Editing a minibinder against a LytTR family protein

The target is a LytTR family DNA-binding domain-containing protein from Burkholderiales.

Target sequence: MPAHLVIADRDQTHVVRCADIEWLEAADNYVNIHLPGRSLLMRRTLAALLKDLGPAMVRTHRGAAVALGAVVAVRARAKGDATVILRSGAEVPCSRQHRAALIQSLQS

Starting binder: NLIVTEAEVRAMSDPEIASKAFAVLRELKKIKREEGDPEEFRELIRVQELLARVIRESPDAQMRRLQDKLLRKALALQ

Modelled complex:
């Protein structure tokens, strides 16, 4: 896992500590990177960013991934879906297709 | 928190403004889908318009185009 992500902005570069990433949210070719107290949009696909970040991040939904270290609970929902509760209080969707892998990652 | 003042927005970087604009659009879609509070919906539309107004001053054309797309999508939900 790289130590930092780099996001270009005008005449400056934002440096994000990968260890600070709580969860990721996809929209088109952008990812919303959620950090303690703030968030930044980066021009990447979720799949590409997850490949860069490695196993500390786990996909929970076609449009979402969480940092394993940020998870405090997984609450069941209808039809096998779930909601992931993060230390910040954020609630992230988890589809039934990703739930088993999420639980397995939390148990390792 | 999605509700922000103009002073707060002008203190944000372009990636932070864009992140907020995406989050506002997502909440607007949720309120519309769940037939939520129309006053909250209107307030978030005003936030999206504010974010767009500030980003129009940015020299980053890709960010301006992204924000215009997000604003159009938000207005289409009305």
């Amino acid at each position: 896992m790289p130590a930092h992500l780099v996001i270009a902005d005008r005449d400056q570069t934002h440096v994000v500590r990968c260890a600070d990433i709580e969860w990721l949210e996809a929209a088109d070719n952008y990812v919303n990177i959620h950090l303690p107290g703030r968030s930044l949009l980066m021009r990447r696909t979720l799949a590409a960013l997850l490949k860069d970040l490695g196993p500390a991040m786990v996909r929970t939904h076609r449009g979402a991934a969480v940092a394993l270290g940020a998870v405090v609970a997984v609450r069941a929902r209808a039809k096998g879906d779930a909601t992931v509760i993060l230390r910040s209080g954020a609630e992230v969707p988890c589809s039934r297709q990703h739930r088993a892998a999420l639980i397995q990652s939390l148990q390792s | 928190n999605l509700i922000v003042t103009e002073a707060e927005v002008r203190a944000m970087s372009d990636p932070e403004i864009a992140s907020k604009a995406f989050a506002v659009l997502r909440e607007l879609k949720k309120i519309k889908r769940e037939e939520g509070d129309p006053e909250e919906f209107r307030e978030l539309i005003r936030v999206q318009e504010l974010l767009a107004r500030v980003i129009r001053e940015s020299p980053d054309a890709q960010m301006r185009r992204l924000q215009d797309k997000l604003l159009r999508k938000a207005l289409a939900l009305q």

Every structure and binding outcome here is predicted by computation, not measured.

1. Binder Arg26, on helix 2, forms a salt bridge with target Glu25. Is R26A an improvement over the starting design? Prediction: no, it's on par. Alanine makes no lasting target contact, which suggests that the salt bridge adds little in this pose.

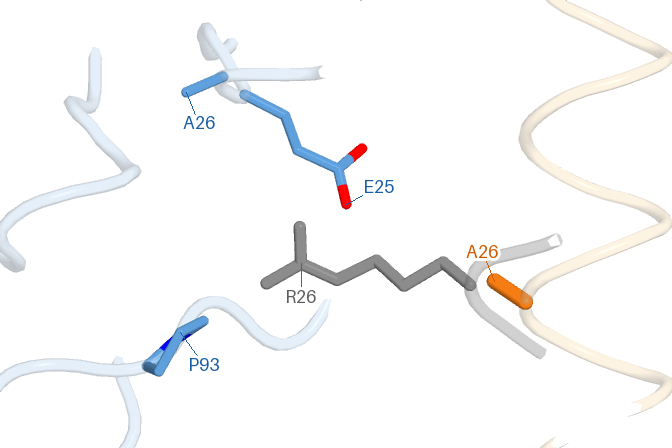
R26A near target Glu25, Ala26 and Pro93, with the old side chain gray, the new one orange and target residues blue. Throughout, dashed lines are the polar contacts of just the one model drawn; the discussion ignores those that don't recur across predictions.

2. Binder Ser58, in a loop, just grazes target Arg10. Would S58R make the design bind any differently? Prediction: no, essentially no differently. The new arginine lies against Arg10, bringing like charges together. Binder Phe22 gains contact with target Leu41, while binder Gln62 loses its hydrogen bond to target Arg43, so gains and losses may cancel.

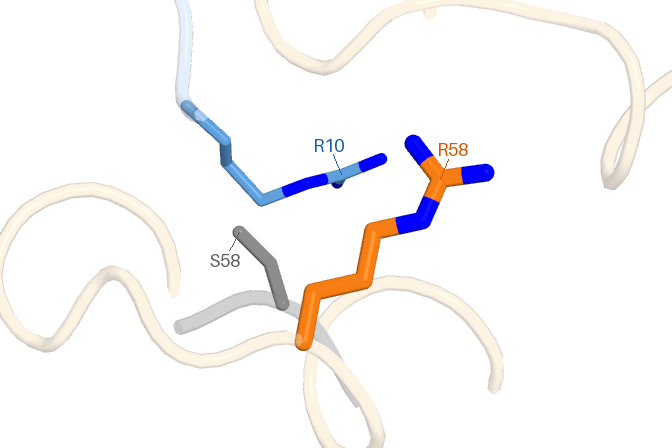
S58R beside target Arg10.

3. R26I replaces the binder's salt bridge to target Glu25 with a branched, nonpolar side chain. Is this a gain, a loss or neutral for binding? Prediction: neutral. Isoleucine finds no stable partner, and binder Pro15 loses contact with target His14. Both lost interactions appear dispensable here.

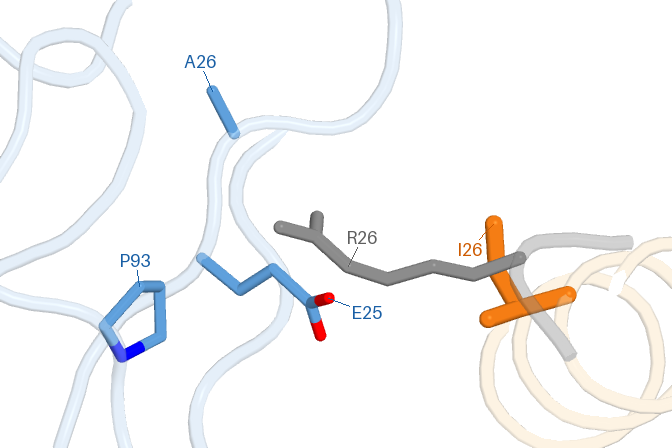
R26I with target Glu25, Ala26 and Pro93.

4. Binder Ala18, on helix 2, rests against Leu41 on a target strand. Does A18F reduce affinity? Prediction: yes, it reduces it. The candidate cannot be placed reliably on the target. A phenyl ring may be too large for the space a methyl group occupies.

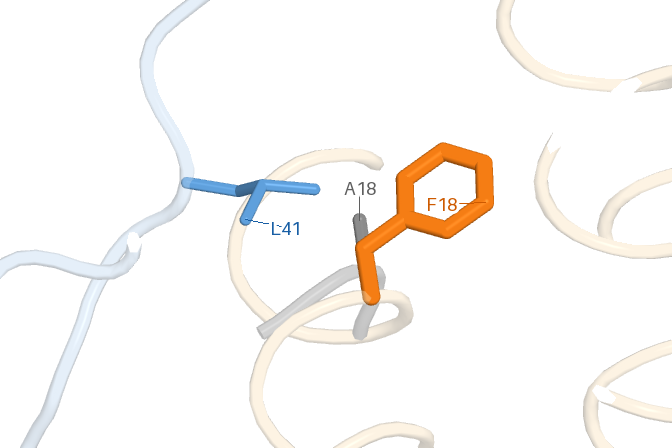
A18F beside target Leu41.

5. A18Y puts tyrosine in place of the same binder alanine, against target Leu41. How does it change affinity? Prediction: it probably lowers it. Again no dependable pose emerges. The ring's added hydroxyl offers no rescue, consistent with bulk being the problem.

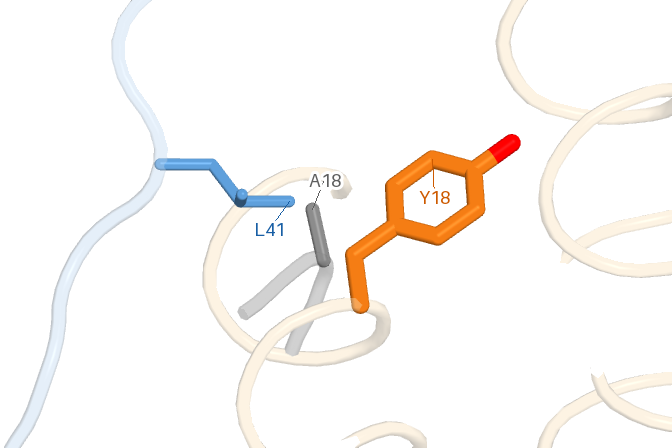
A18Y beside target Leu41.

6. Binder Pro59, in a loop, leans on target Arg10. Is the P59T candidate a stronger or weaker binder than the best design so far? Prediction: neither, it's about level. Threonine only brushes Arg10, so neither proline's contact nor its rigidity seems essential.

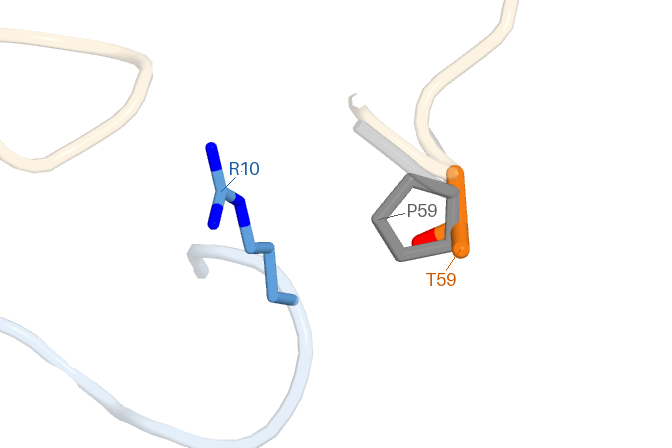
P59T beside target Arg10.

7. R26L swaps the binder arginine that pairs with target Glu25 for an uncharged leucine. Is it an improvement? Prediction: no, it's on par. Leucine scarcely reaches Glu25. As with alanine and isoleucine, the starting pose seems to manage without the salt bridge.

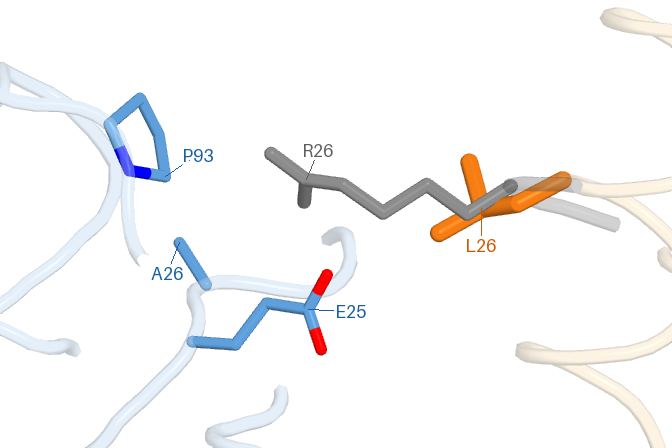
R26L with target Glu25, Ala26 and Pro93.

8. Binder Asp14, on helix 2, lies against target Arg10 and forms a salt bridge with it. It also makes a backbone hydrogen bond to target Asp9, despite their like charges. Would D14Y make the design bind any differently? Prediction: yes, more weakly. Its placement becomes uncertain. The lost charge pair or tyrosine's bulk may outweigh any relief from repulsion.

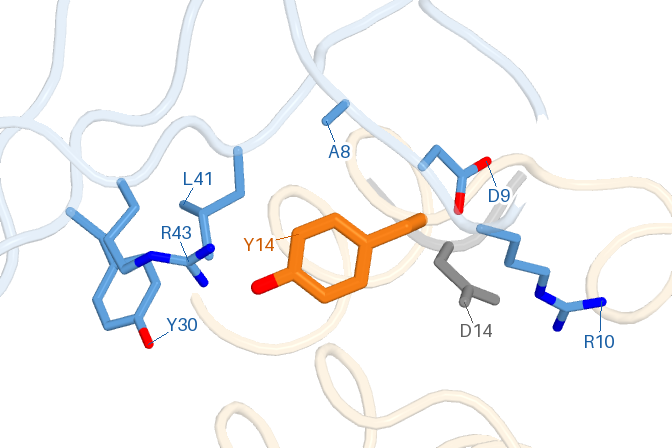
D14Y laid onto the earlier design's pose, near target residues including Asp9, Arg10 and Leu41.

9. Binder Ser13, in a loop, touches and hydrogen-bonds to target His14, while binder Ile55, on helix 3, has no consistent target contact. Are S13T and I55M together a gain, a loss or neutral? Prediction: a large gain, and both edits are carried forward. Neither new residue keeps contact with the target, but the pose shifts. Binder Arg26 now lies against target Trp23, and binder Arg33 meets target Arg77 despite their shared charge. Binder Asp14 escapes the like charge of target Asp9 but loses its salt bridge to target Arg10, and binder Pro15 leaves Asp9. The benefit plausibly comes from this repositioning, though neither edit can be credited alone.

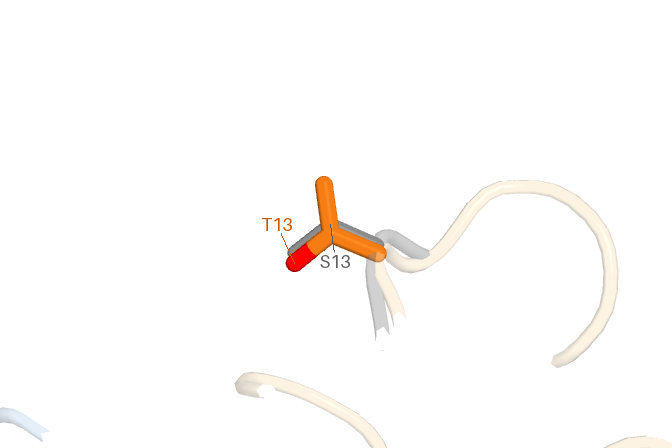
S13T, with the old binder laid onto the new pose and no target residue near enough to draw.

10. Binder Leu66, on helix 4, nestles against target Ala27 and Tyr30. Does L66F reduce affinity relative to the best design so far? Prediction: yes, it reduces it. Phenylalanine keeps both partners, but packing is lost between binder Arg26 and target Glu25, and between binder Gln62 and target Arg43. The salt bridge to target Asp28 passes from binder Arg65 to binder Lys69. The larger ring may disturb the surrounding fit.

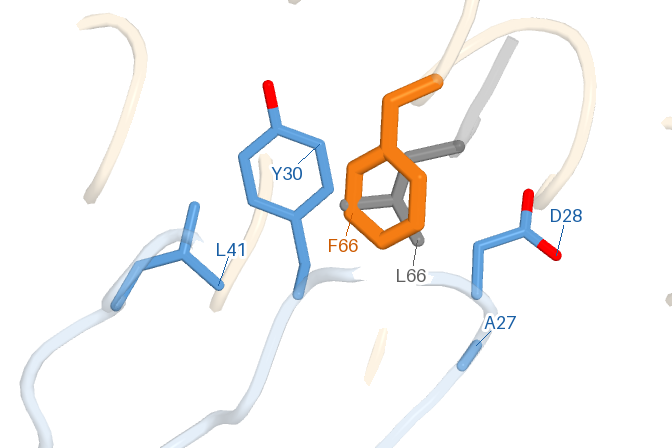
L66F among target Ala27, Asp28, Tyr30 and Leu41.

11. Binder Phe22, on helix 2, covers the target's strand residues Glu25, Ala26, Ala27 and Asn32. How does F22N change affinity? Prediction: it probably lowers it sharply. No trustworthy pose remains. A small, polar asparagine presumably cannot replace the broad nonpolar surface that the ring lays across these strands.

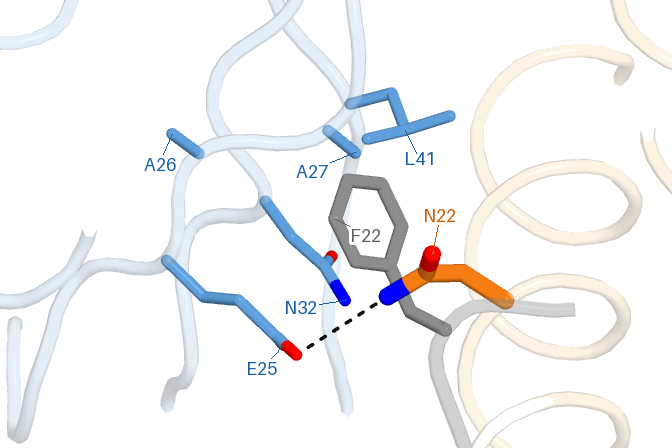
F22N among target Glu25, Ala26, Ala27, Asn32 and Leu41.

12. Binder Glu49, on helix 3, makes no sustained target contact. Is the E49K candidate a stronger or weaker binder than the best design so far? Prediction: stronger, and the edit is kept. Lysine has no regular target partner either, though binder Arg65 gains packing against target Asp28. The charge reversal may act indirectly, but the contacts do not show how.

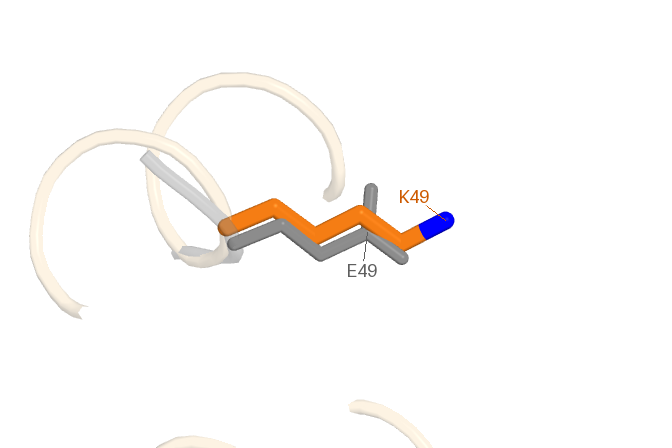
E49K, with no target residue near enough to draw.

13. Binder Ala18 now only skims target Leu41, while binder Leu66 sits against target Ala27 and Tyr30. Is A18K combined with L66R an improvement? Prediction: no, it's a large step backward. The candidate finds no convincing position. Long, charged side chains probably suit these largely nonpolar spots poorly, but their separate effects are unknown.

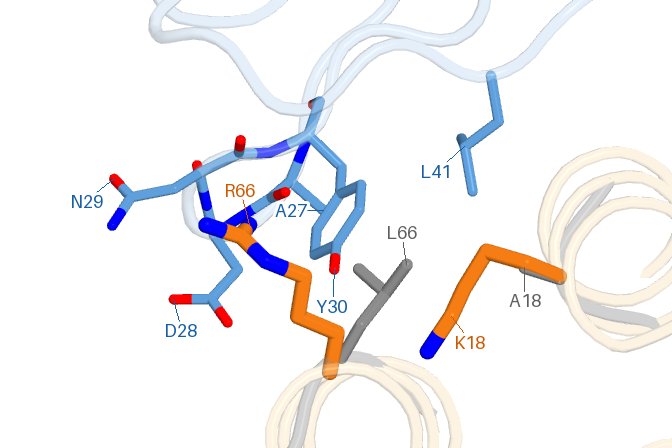
A18K and L66R laid onto the earlier design's pose, near target residues including Ala27, Tyr30 and Leu41.

14. L66I changes the branching, but not the size, of the binder leucine touching target Ala27 and Tyr30. Would it bind any differently? Prediction: yes, much more weakly. The pose shifts, and isoleucine touches target Tyr30 and Leu41. Binder Gln62 loses its hold on target Arg43, binder Arg26 loses packing against target Glu25, and binder Asp60 approaches the like-charged target Asp9. Together with L66F, this suggests that leucine's shape matters beyond its hydrophobicity.

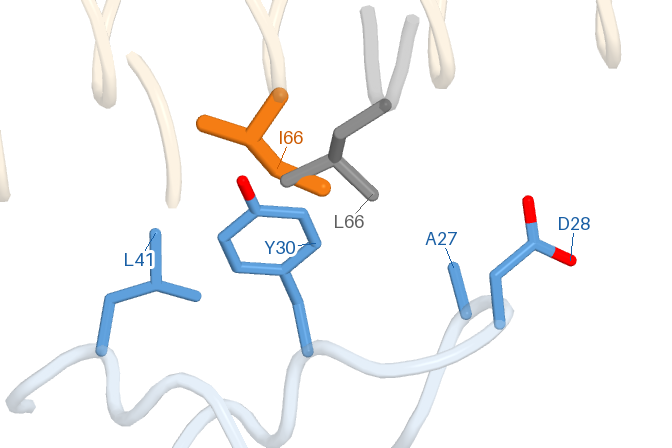
L66I among target Ala27, Asp28, Tyr30 and Leu41.

15. Binder Arg26 now lies along target Trp23 and Glu25, forming a salt bridge with the latter. Is R26K a gain, a loss or neutral? Prediction: a large loss. Lysine retains the salt bridge but not the packing. The pose shifts, and binder Phe22 loses target Ala26 and Asn32. Arginine's flat guanidinium group may steady the newer pose against Trp23. That would also explain why alanine, isoleucine and leucine are tolerated in the starting design, which lacks this contact.

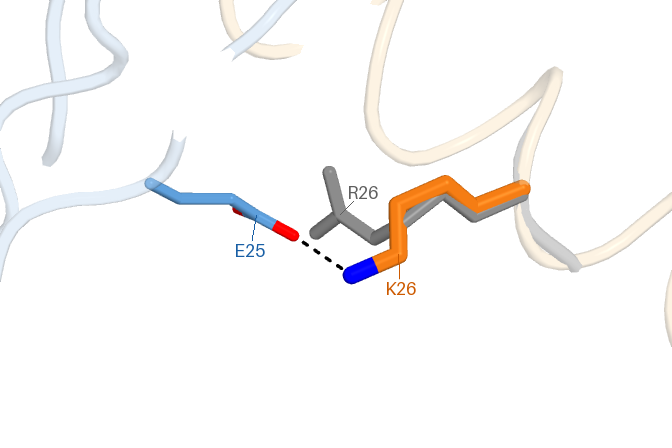
R26K beside target Glu25, with the old binder laid onto the new pose.

16. Binder Ser19, on helix 2, hydrogen-bonds to target Asn32. Does S19I reduce affinity? Prediction: no, it raises it, and the edit is kept. Isoleucine gives up the hydrogen bond and settles against target Leu40 and Leu41. Covering these nonpolar strand residues is probably worth more than the lost polar contact.

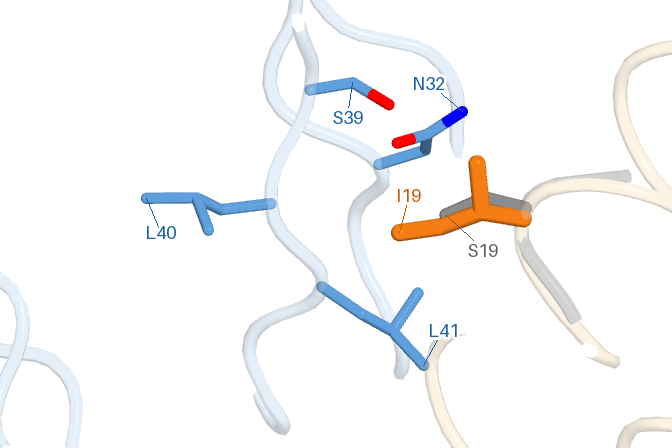
S19I among target Asn32, Ser39, Leu40 and Leu41.

The best design overall carries S13T, S19I, E49K and I55M. It is predicted to bind far better than the starting design, with a confidently modelled interface.

Final binder: NLIVTEAEVRAMTDPEIAIKAFAVLRELKKIKREEGDPEEFRELIRVQKLLARVMRESPDAQMRRLQDKLLRKALALQ

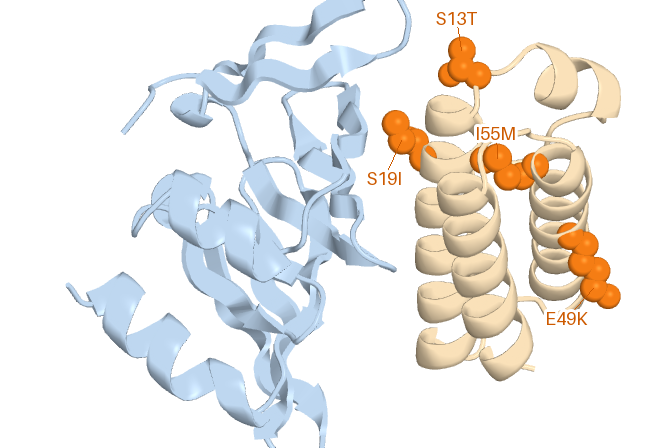
The final complex, with the target pale blue, the binder pale orange and side chains that differ from the start as orange spheres.

What does this target want from a binder? The predictions favor nonpolar side chains from helices 2 and 4 fitted against its strands: binder Ile19 on target Leu40 and Leu41, the binder's Phe22 ring across target Glu25 to Ala27, and binder Leu66 on target Ala27 and Tyr30. Beside these, they favor arginine at binder position 26, reaching both target Trp23 and Glu25. Binder Gln62 and Arg65 add modelled polar links to target Arg43 and Asp28, respectively, though neither is tested by an edit. The predictions also favor E49K and the S13T and I55M pair, which seem to help indirectly.

They disfavor aromatic bulk at binder position 18 and tyrosine at 14, at least in the starting design, along with asparagine at 22 and positive charges at 18 and 66 together. Even conservative swaps, such as lysine at 26 or isoleucine or phenylalanine at 66, are predicted to weaken binding in the later pose, where shape appears to count alongside charge and hydrophobicity.